The binder covered a largely helical surface of the transcriptional regulator MraZ from Nitrospira sp., spanning a hydrophobic patch between the target's central helices and strands, and one face of its C-terminal helix.

Target sequence: MFAGEHLCKVDEKGRFLIPSPLREQFQAEGNQVMFLKNTEQTLWMYSAKEWEKVLERTRATLDEDQSRLFMHHVMAQAGASDIDKTGRVLIPSRLRKLVPMDDDQEIYLVGMYHRLEIWGPSEWRRYLTRNEDRVEQDMAKIQNLL

Starting minibinder sequence: MSEEEAYIIELFLMLREHSDDSEEYVEELGDVFEKDEDGNIVPKDPEEFKRKMVDLGKKHMKNPQALFSFLIEVASV

Backbone model:
Amino acid sequence: MFAGEHLCKVDEKGRFLIPSPLREQFQAEGNQVMFLKNTEQTLWMYSAKEWEKVLERTRATLDEDQSRLFMHHVMAQAGASDIDKTGRVLIPSRLRKLVPMDDDQEIYLVGMYHRLEIWGPSEWRRYLTRNEDRVEQDMAKIQNLL
Amino acid sequence: MSEEEAYIIELFLMLREHSDDSEEYVEELGDVFEKDEDGNIVPKDPEEFKRKMVDLGKKHMKNPQALFSFLIEVASV
Repeated sequence: MFAGEHLCKVDEKGRFLIPSPLREQFQAEGNQVMFLKNTEQTLWMYSAKEWEKVLERTRATLDEDQSRLFMHHVMAQAGASDIDKTGRVLIPSRLRKLVPMDDDQEIYLVGMYHRLEIWGPSEWRRYLTRNEDRVEQDMAKIQNLL
Repeated sequence: MSEEEAYIIELFLMLREHSDDSEEYVEELGDVFEKDEDGNIVPKDPEEFKRKMVDLGKKHMKNPQALFSFLIEVASV
């Protein structure tokens, strides 16, 4: 299970060190990271093992037409990278452009149970501020549906 | 907050972020939730909930990339 916020520096080549609390889990789960584009100028990260589960669950949940669209749009834009001996991983250059980094070339890795999310620090702070009241409003709506 | 509740909240945030501004999708869900013994909000029927969420995403989310991210999240529940 991935949790918490982890600030990482991205080097000139687009590599970052996976924080040690998270690294052992990735290494035990196939030593490969799958990167996916997301719409919020963020990336999602899965281990190879977790990505295989996502594919299996998606096929079980989607009908045949939806599965074809998923495969063409998601899989074609996904990128894989191996974790190197020092615990670093490369963000593929095409996907790296989607994450706006600050002047210090920093990212947040945000834990979301079975995945990590890659955010630019300014975008992460803005997201938290924008959604501060929305979570309470949505919880109230869900409780009214009970 | 349970892991299931967190996923449910995330699904609603994604719908709100990437759909038309309308509470219509809340009414379309109907009576789909219950509380478990610990007081956590859970779907009454997880498979029906998934089907309804897929239909809502297809109907209300116009951005294809947002829809696919949403569908991955639905499949994770």

Binder helix 4 lay against target W44, F70 and V74, while helices 1 and 2 and two strands met the target from R134 to L146. All structures and binding effects were computed rather than measured. Each mutant was made from, and compared with, the best design up to that point, termed the baseline.

With A66T and L71M included, the binder was predicted to underperform the baseline. In helix 4, A66 had rested on target T39, whereas threonine only grazed target N38; M71 kept the contact with target L62. A β-branched threonine may have suited the helix poorly, but the mutations were not separated.

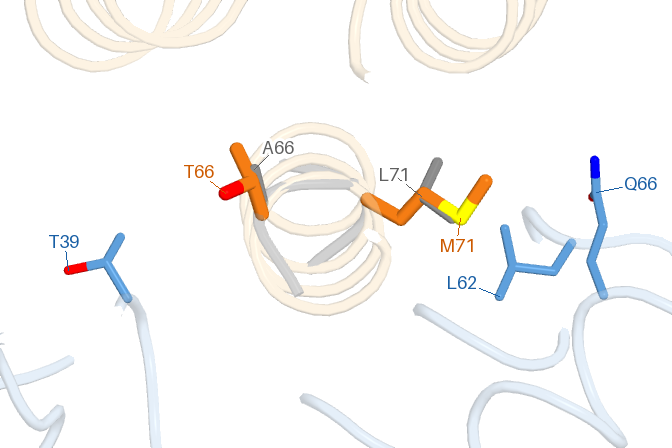
A66T and L71M near target T39, L62 and Q66, with old side chains in gray, new ones in orange and target residues in blue. Each close-up shows one of several predicted models, with close polar atoms joined by dashes; some don't hold up in repeat predictions, and the text doesn't count them.

Following R16K, A66L and F68Q, predicted binding was far weaker. R16 had formed a salt bridge with target D138, A66 had touched target T39, and F68 had nestled among target L69, F70, H73 and V74. The mutant could not be placed reliably. A polar amide in that mostly nonpolar site was one plausible cause.

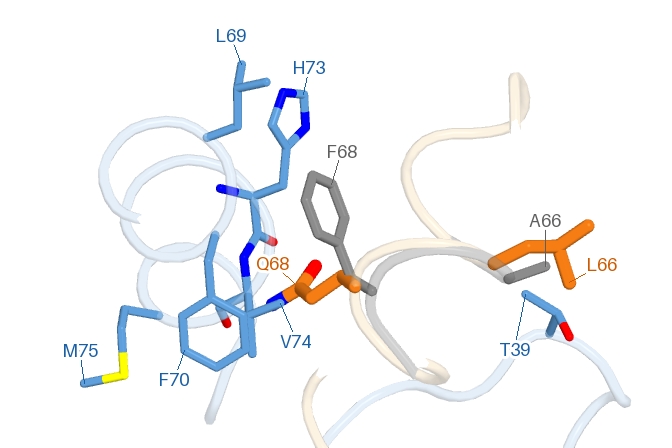
F68Q and A66L, laid onto the earlier pose, near target T39, L69, F70, H73 and V74.

For I72M and E73R, the computed call was a large drop in binding. I72 had fitted against target W44, V54 and F70, and E73 had paired with target R115. No dependable binding mode emerged, although the charge reversal presumably replaced attraction to that arginine with repulsion.

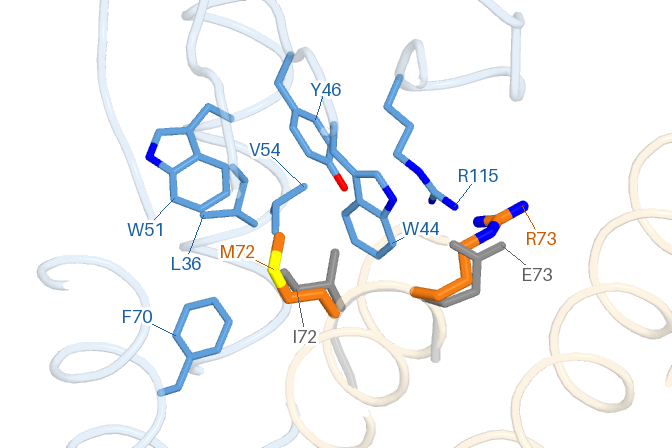
I72M and E73R near target W44, V54, F70 and R115.

The F68M mutant was predicted to bind more strongly and became the baseline. Methionine retained contact with target L69, F70 and V74, while binder P64 took over contact with target H73 and binder K58 gained a salt bridge to target D63. A flexible hydrophobic chain may have fitted this site better than a rigid ring.

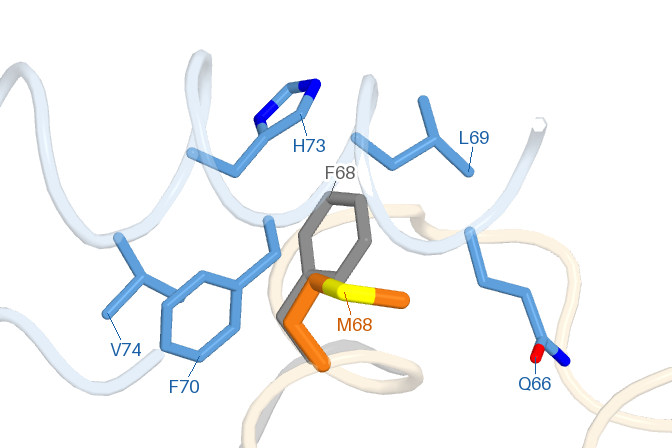
F68M near target L69, F70, H73 and V74.

With E10F and F12Y included, the binder was expected to fall far below the baseline. In helix 1, E10 had touched target M112 close to the like-charged target E117, and F12 had lain on target D138 and I142. Removing the apparent repulsion did not offset whatever the larger side chains cost, and the mutant's uncertain placement left the cause unresolved.

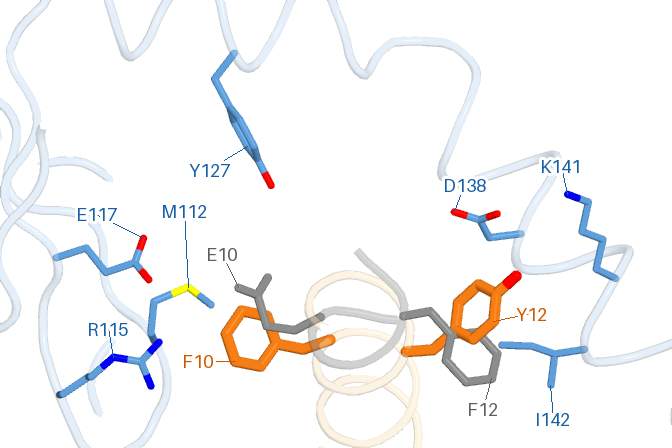
E10F and F12Y near target M112, E117, D138 and I142.

Following F33L and K58F, modelled binding was stronger, and both mutations were carried forward. Residue 33, in strand 1, shifted from target I142 and L145 to target L146. Residue 58, in helix 3, exchanged its salt bridge with target D63 for packing against target Q66 and L69, and binder V54 reached target L62. Nonpolar coverage may have been worth more here than the ion pair.

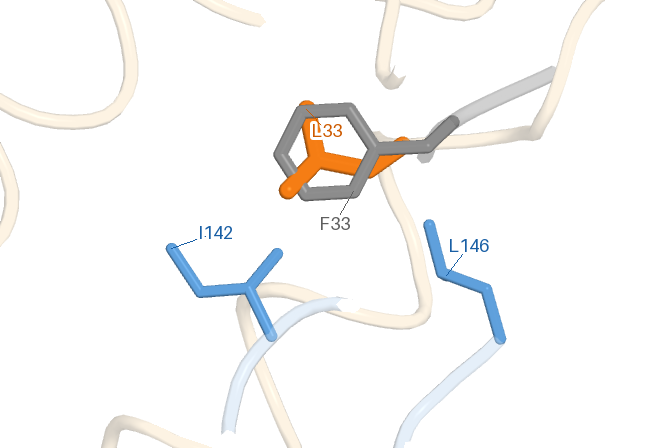
F33L near target I142 and L146, with the old binder laid onto the new pose.

For V26Y and V54Q, predicted binding was down. In helix 2, tyrosine kept the contact with target L145, reached target K141 and hydrogen-bonded to target D138. Residue 54, however, moved from target L62 to T61. Losing that hydrophobic pairing may have outweighed the tyrosine's new contacts.

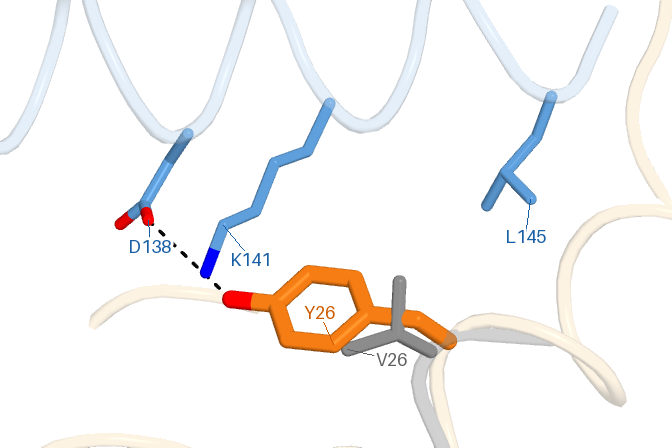
V26Y near target D138, K141 and L145, with the old binder laid onto the new pose.

The E17A, N63I and E73A mutant was computed to bind far less strongly. The alanines removed the salt bridges from E17 to target R134 and from E73 to target R115. Loop residue 63 had little contact before or after, so the lost charge pairs were the likelier explanation.

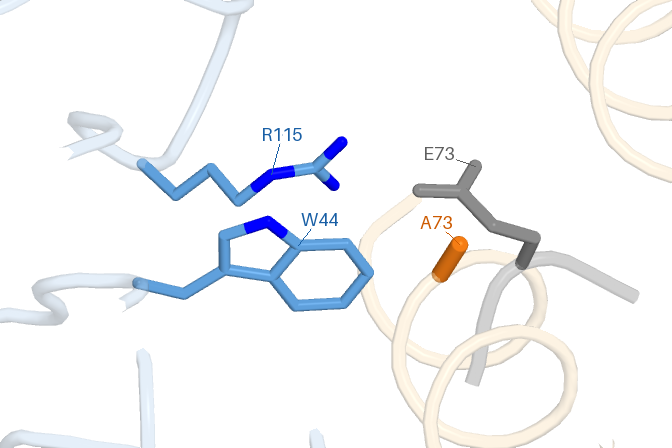
E73A near target W44 and R115.

With I9V, K35V and S69N included, the binder was predicted to track the baseline closely, and the mutations were not kept. V9 touched target V135 as well as M139, while V35 retained target L146 but lost target Q143. Residue 69 traded a hydrogen bond to target N38 for one to the backbone of target K37. Small gains and losses may have cancelled.

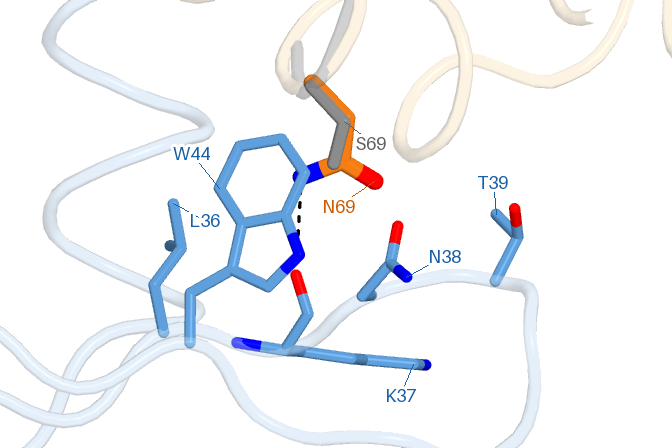
S69N near target K37, N38, T39 and W44.

Following E27R, predicted binding was about as strong as before, and the baseline stood. Both side chains merely brushed target L145 from helix 2, which probably explained why a charge reversal mattered so little.

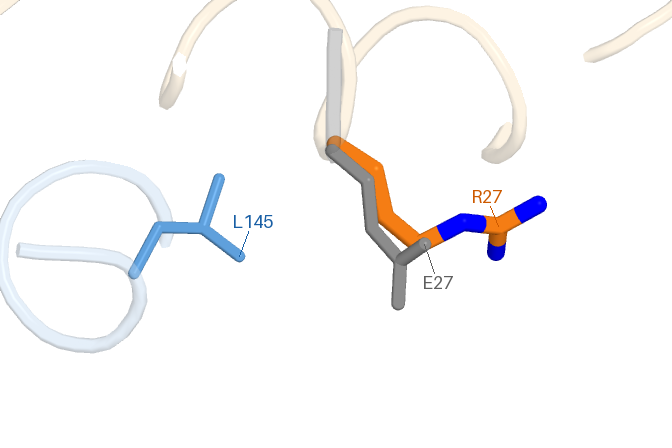
E27R near target L145.

For E5Y and L29S, the computed call was flat. Residue 5 lost its contact with target M139, and residue 29 went from skimming target L145 to skimming target I142. Both positions appeared peripheral, and neither mutation was retained.

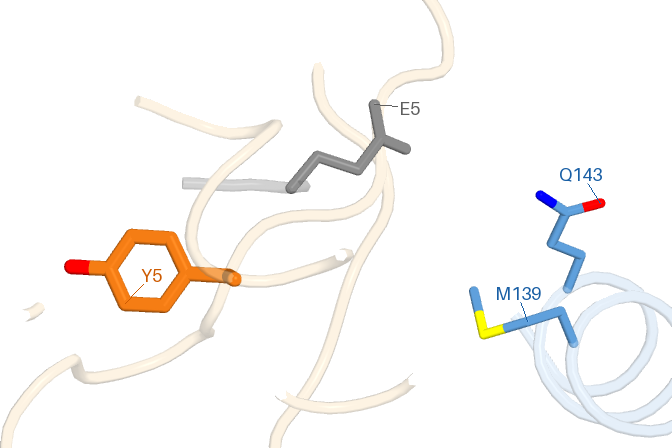
E5Y near target M139 and Q143.

The E5K, M68E and L71V mutant was predicted to bind far less strongly. K5 still touched target M139, and V71 kept target L62 and F70. E68 hydrogen-bonded to the backbone of target V74 but lost methionine's contact with target F70. The cost of stripping water from a carboxylate in a hydrophobic site was the most plausible penalty.

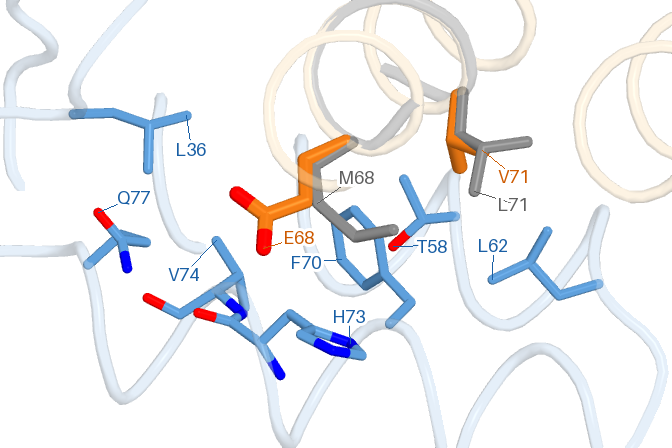
M68E and L71V near target L62, F70, H73 and V74.

With I9T and V54F included, the binder was expected to underperform the baseline by a wide margin. Both residues kept their partners, with T9 adding target V135 and F54 adding target T61, but binder L71 lost target L62. The ring may have crowded that leucine pair, or the threonine hydroxyl may have suited its nonpolar neighbours poorly.

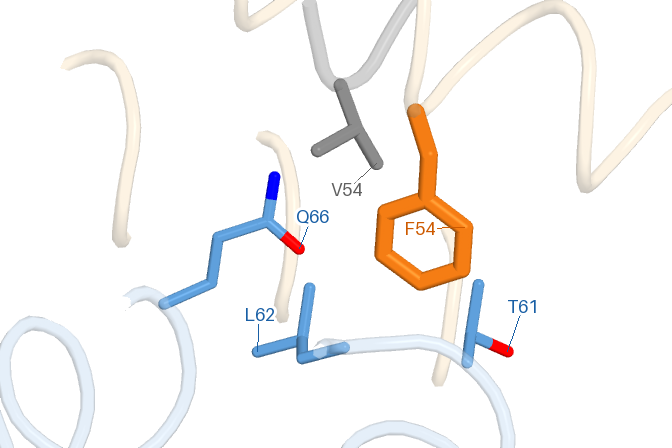
V54F near target T61, L62 and Q66.

Following E5L, modelled binding was essentially unchanged, and the baseline was retained. Leucine lay against target M139 as glutamate had, suggesting that added hydrophobicity near the start of helix 1 offered little.

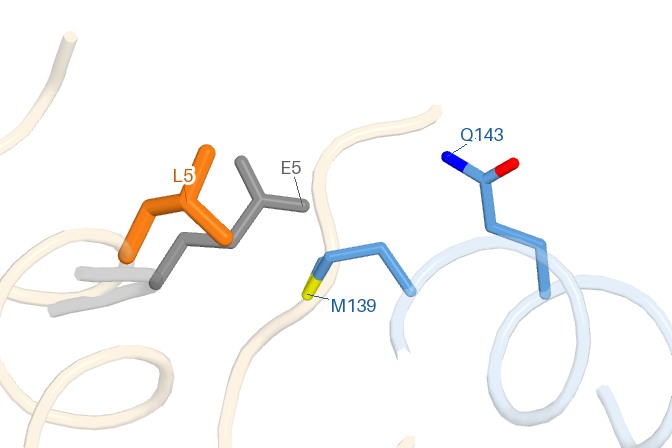
E5L near target M139 and Q143.

For L33F and F58R, predicted binding was down. F33 added target I142 to its contact with target L146. R58 formed a salt bridge with target D63 and a hydrogen bond with target Q66, but gave up the ring's packing on target Q66 and L69, and binder V54 lost target L62. This again suggested a preference for nonpolar contact from helix 3, although positions 33 and 58 had changed together both times.

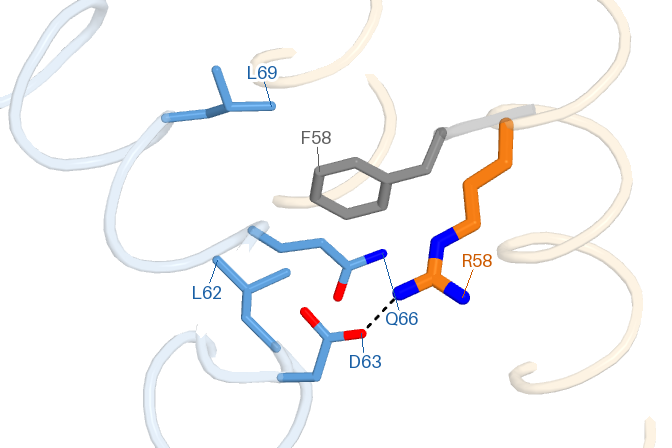
F58R near target L62, D63, Q66 and L69.

The P64K and S69N mutant was computed to bind more strongly and became the baseline. K64 lay against target H73, which proline had only grazed. N69 replaced serine's hydrogen bond to target N38 with bonds to the backbone of target K37 and T39. Because S69N had also appeared in a neutral mutant, the gain may have depended on K64 or on the combination.

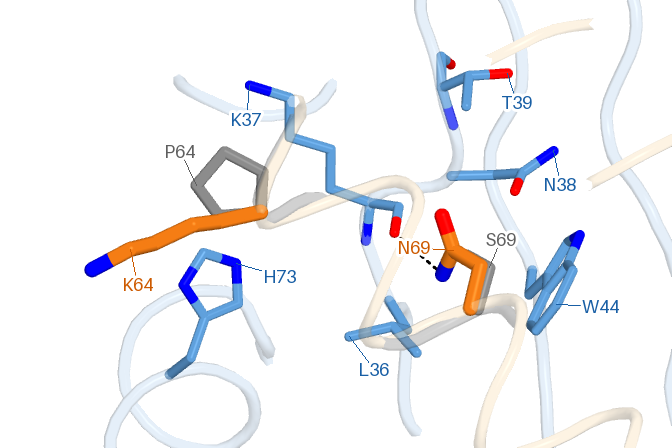
P64K and S69N near target K37, N38, T39, W44 and H73.

With F12V, S22F and E73D included, the binder was predicted to outbind the baseline, and all three were adopted. V12 kept target I142 while releasing target D138 and K141, and residue 22 had no stable contact in either form. D73 left target W44 but preserved the salt bridge to target R115. New hydrogen bonds from binder E3 to target Y113 and binder S76 to target R57 suggested that the shorter side chains let the helices settle differently.

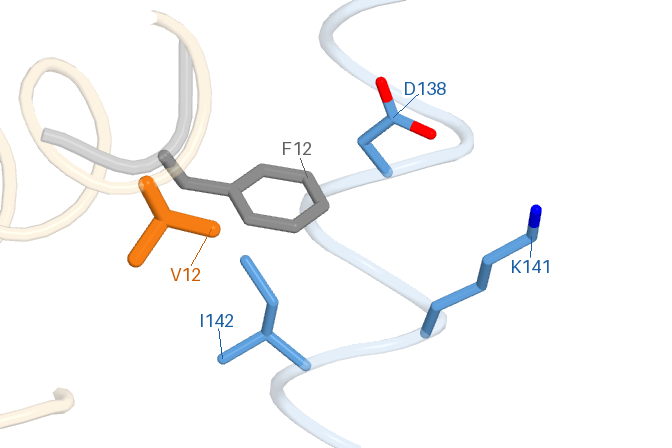
F12V near target D138, K141 and I142.

Following E27K, expected binding was about the same, and the mutation was not kept. Glutamate had touched target L145 in this baseline, whereas lysine found no lasting partner, so that contact seemed dispensable.

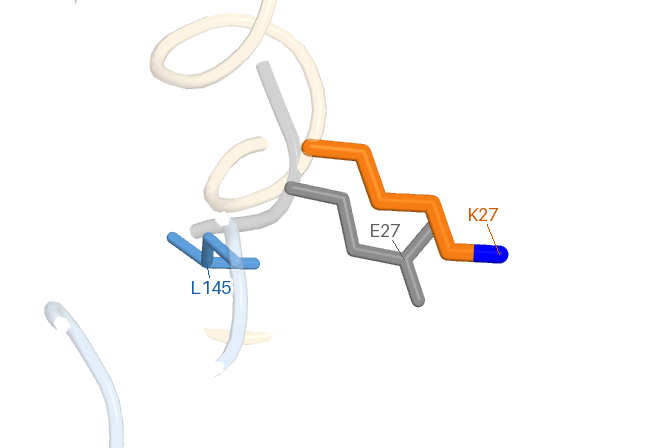
E27K near target L145.

For E5S and E27Q, the computed call was flat, leaving the baseline in place. Residue 5 lost faint contacts with target M139 and Q143, and residue 27 loosened its contact with target L145, consistent with both lying at the rim.

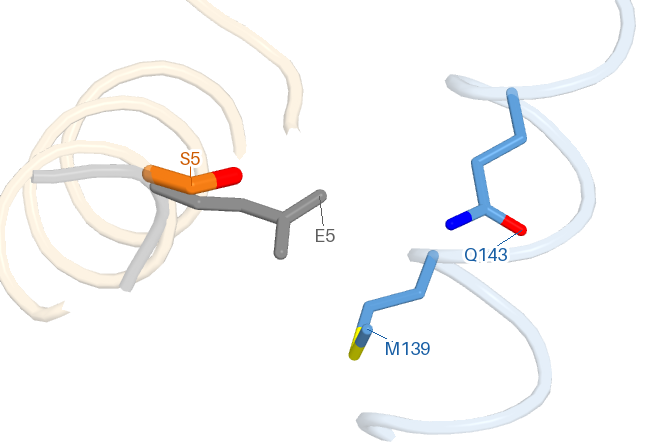
E5S near target M139 and Q143.

The best design overall carried F12V, S22F, F33L, K58F, P64K, F68M, S69N and E73D. It was predicted to bind far better than the starting design, with a confidently modelled interface.

Final sequence: MSEEEAYIIELVLMLREHSDDFEEYVEELGDVLEKDEDGNIVPKDPEEFKRKMVDLGFKHMKNKQALMNFLIDVASV

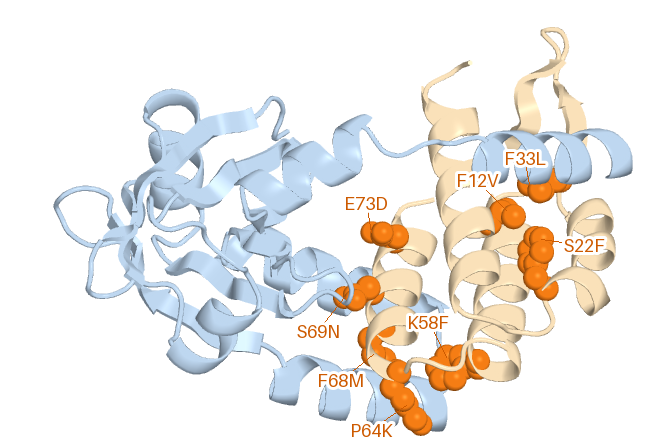
The final complex, with the target in pale blue, the binder in pale orange and side chains that differ from the start as orange spheres.

The predictions favored a hydrophobic face on binder helix 4, with M68, L71 and I72 covering target W44, L62, F70 and V74. Around it they favored K64 against target H73, hydrogen bonds from Q65 and N69 to the backbone of target K37, and acidic residues at binder positions 73 and 17 facing target R115 and R134. Helix 3 fared best with V54 and F58. Along the target's C-terminal segment, aliphatic residues at binder positions 9, 12, 26, 33 and 41 covered target M139, I142, L145 and L146, flanked by salt bridges from binder R16 and E23 to target D138 and K141.

The predictions disfavored mutants with a polar or charged residue at binder position 68, no acid at 73, or replacements of binder V54, A66 or L71, although each of these came with other mutations. Binder positions 5 and 27 accepted varied side chains with little predicted effect.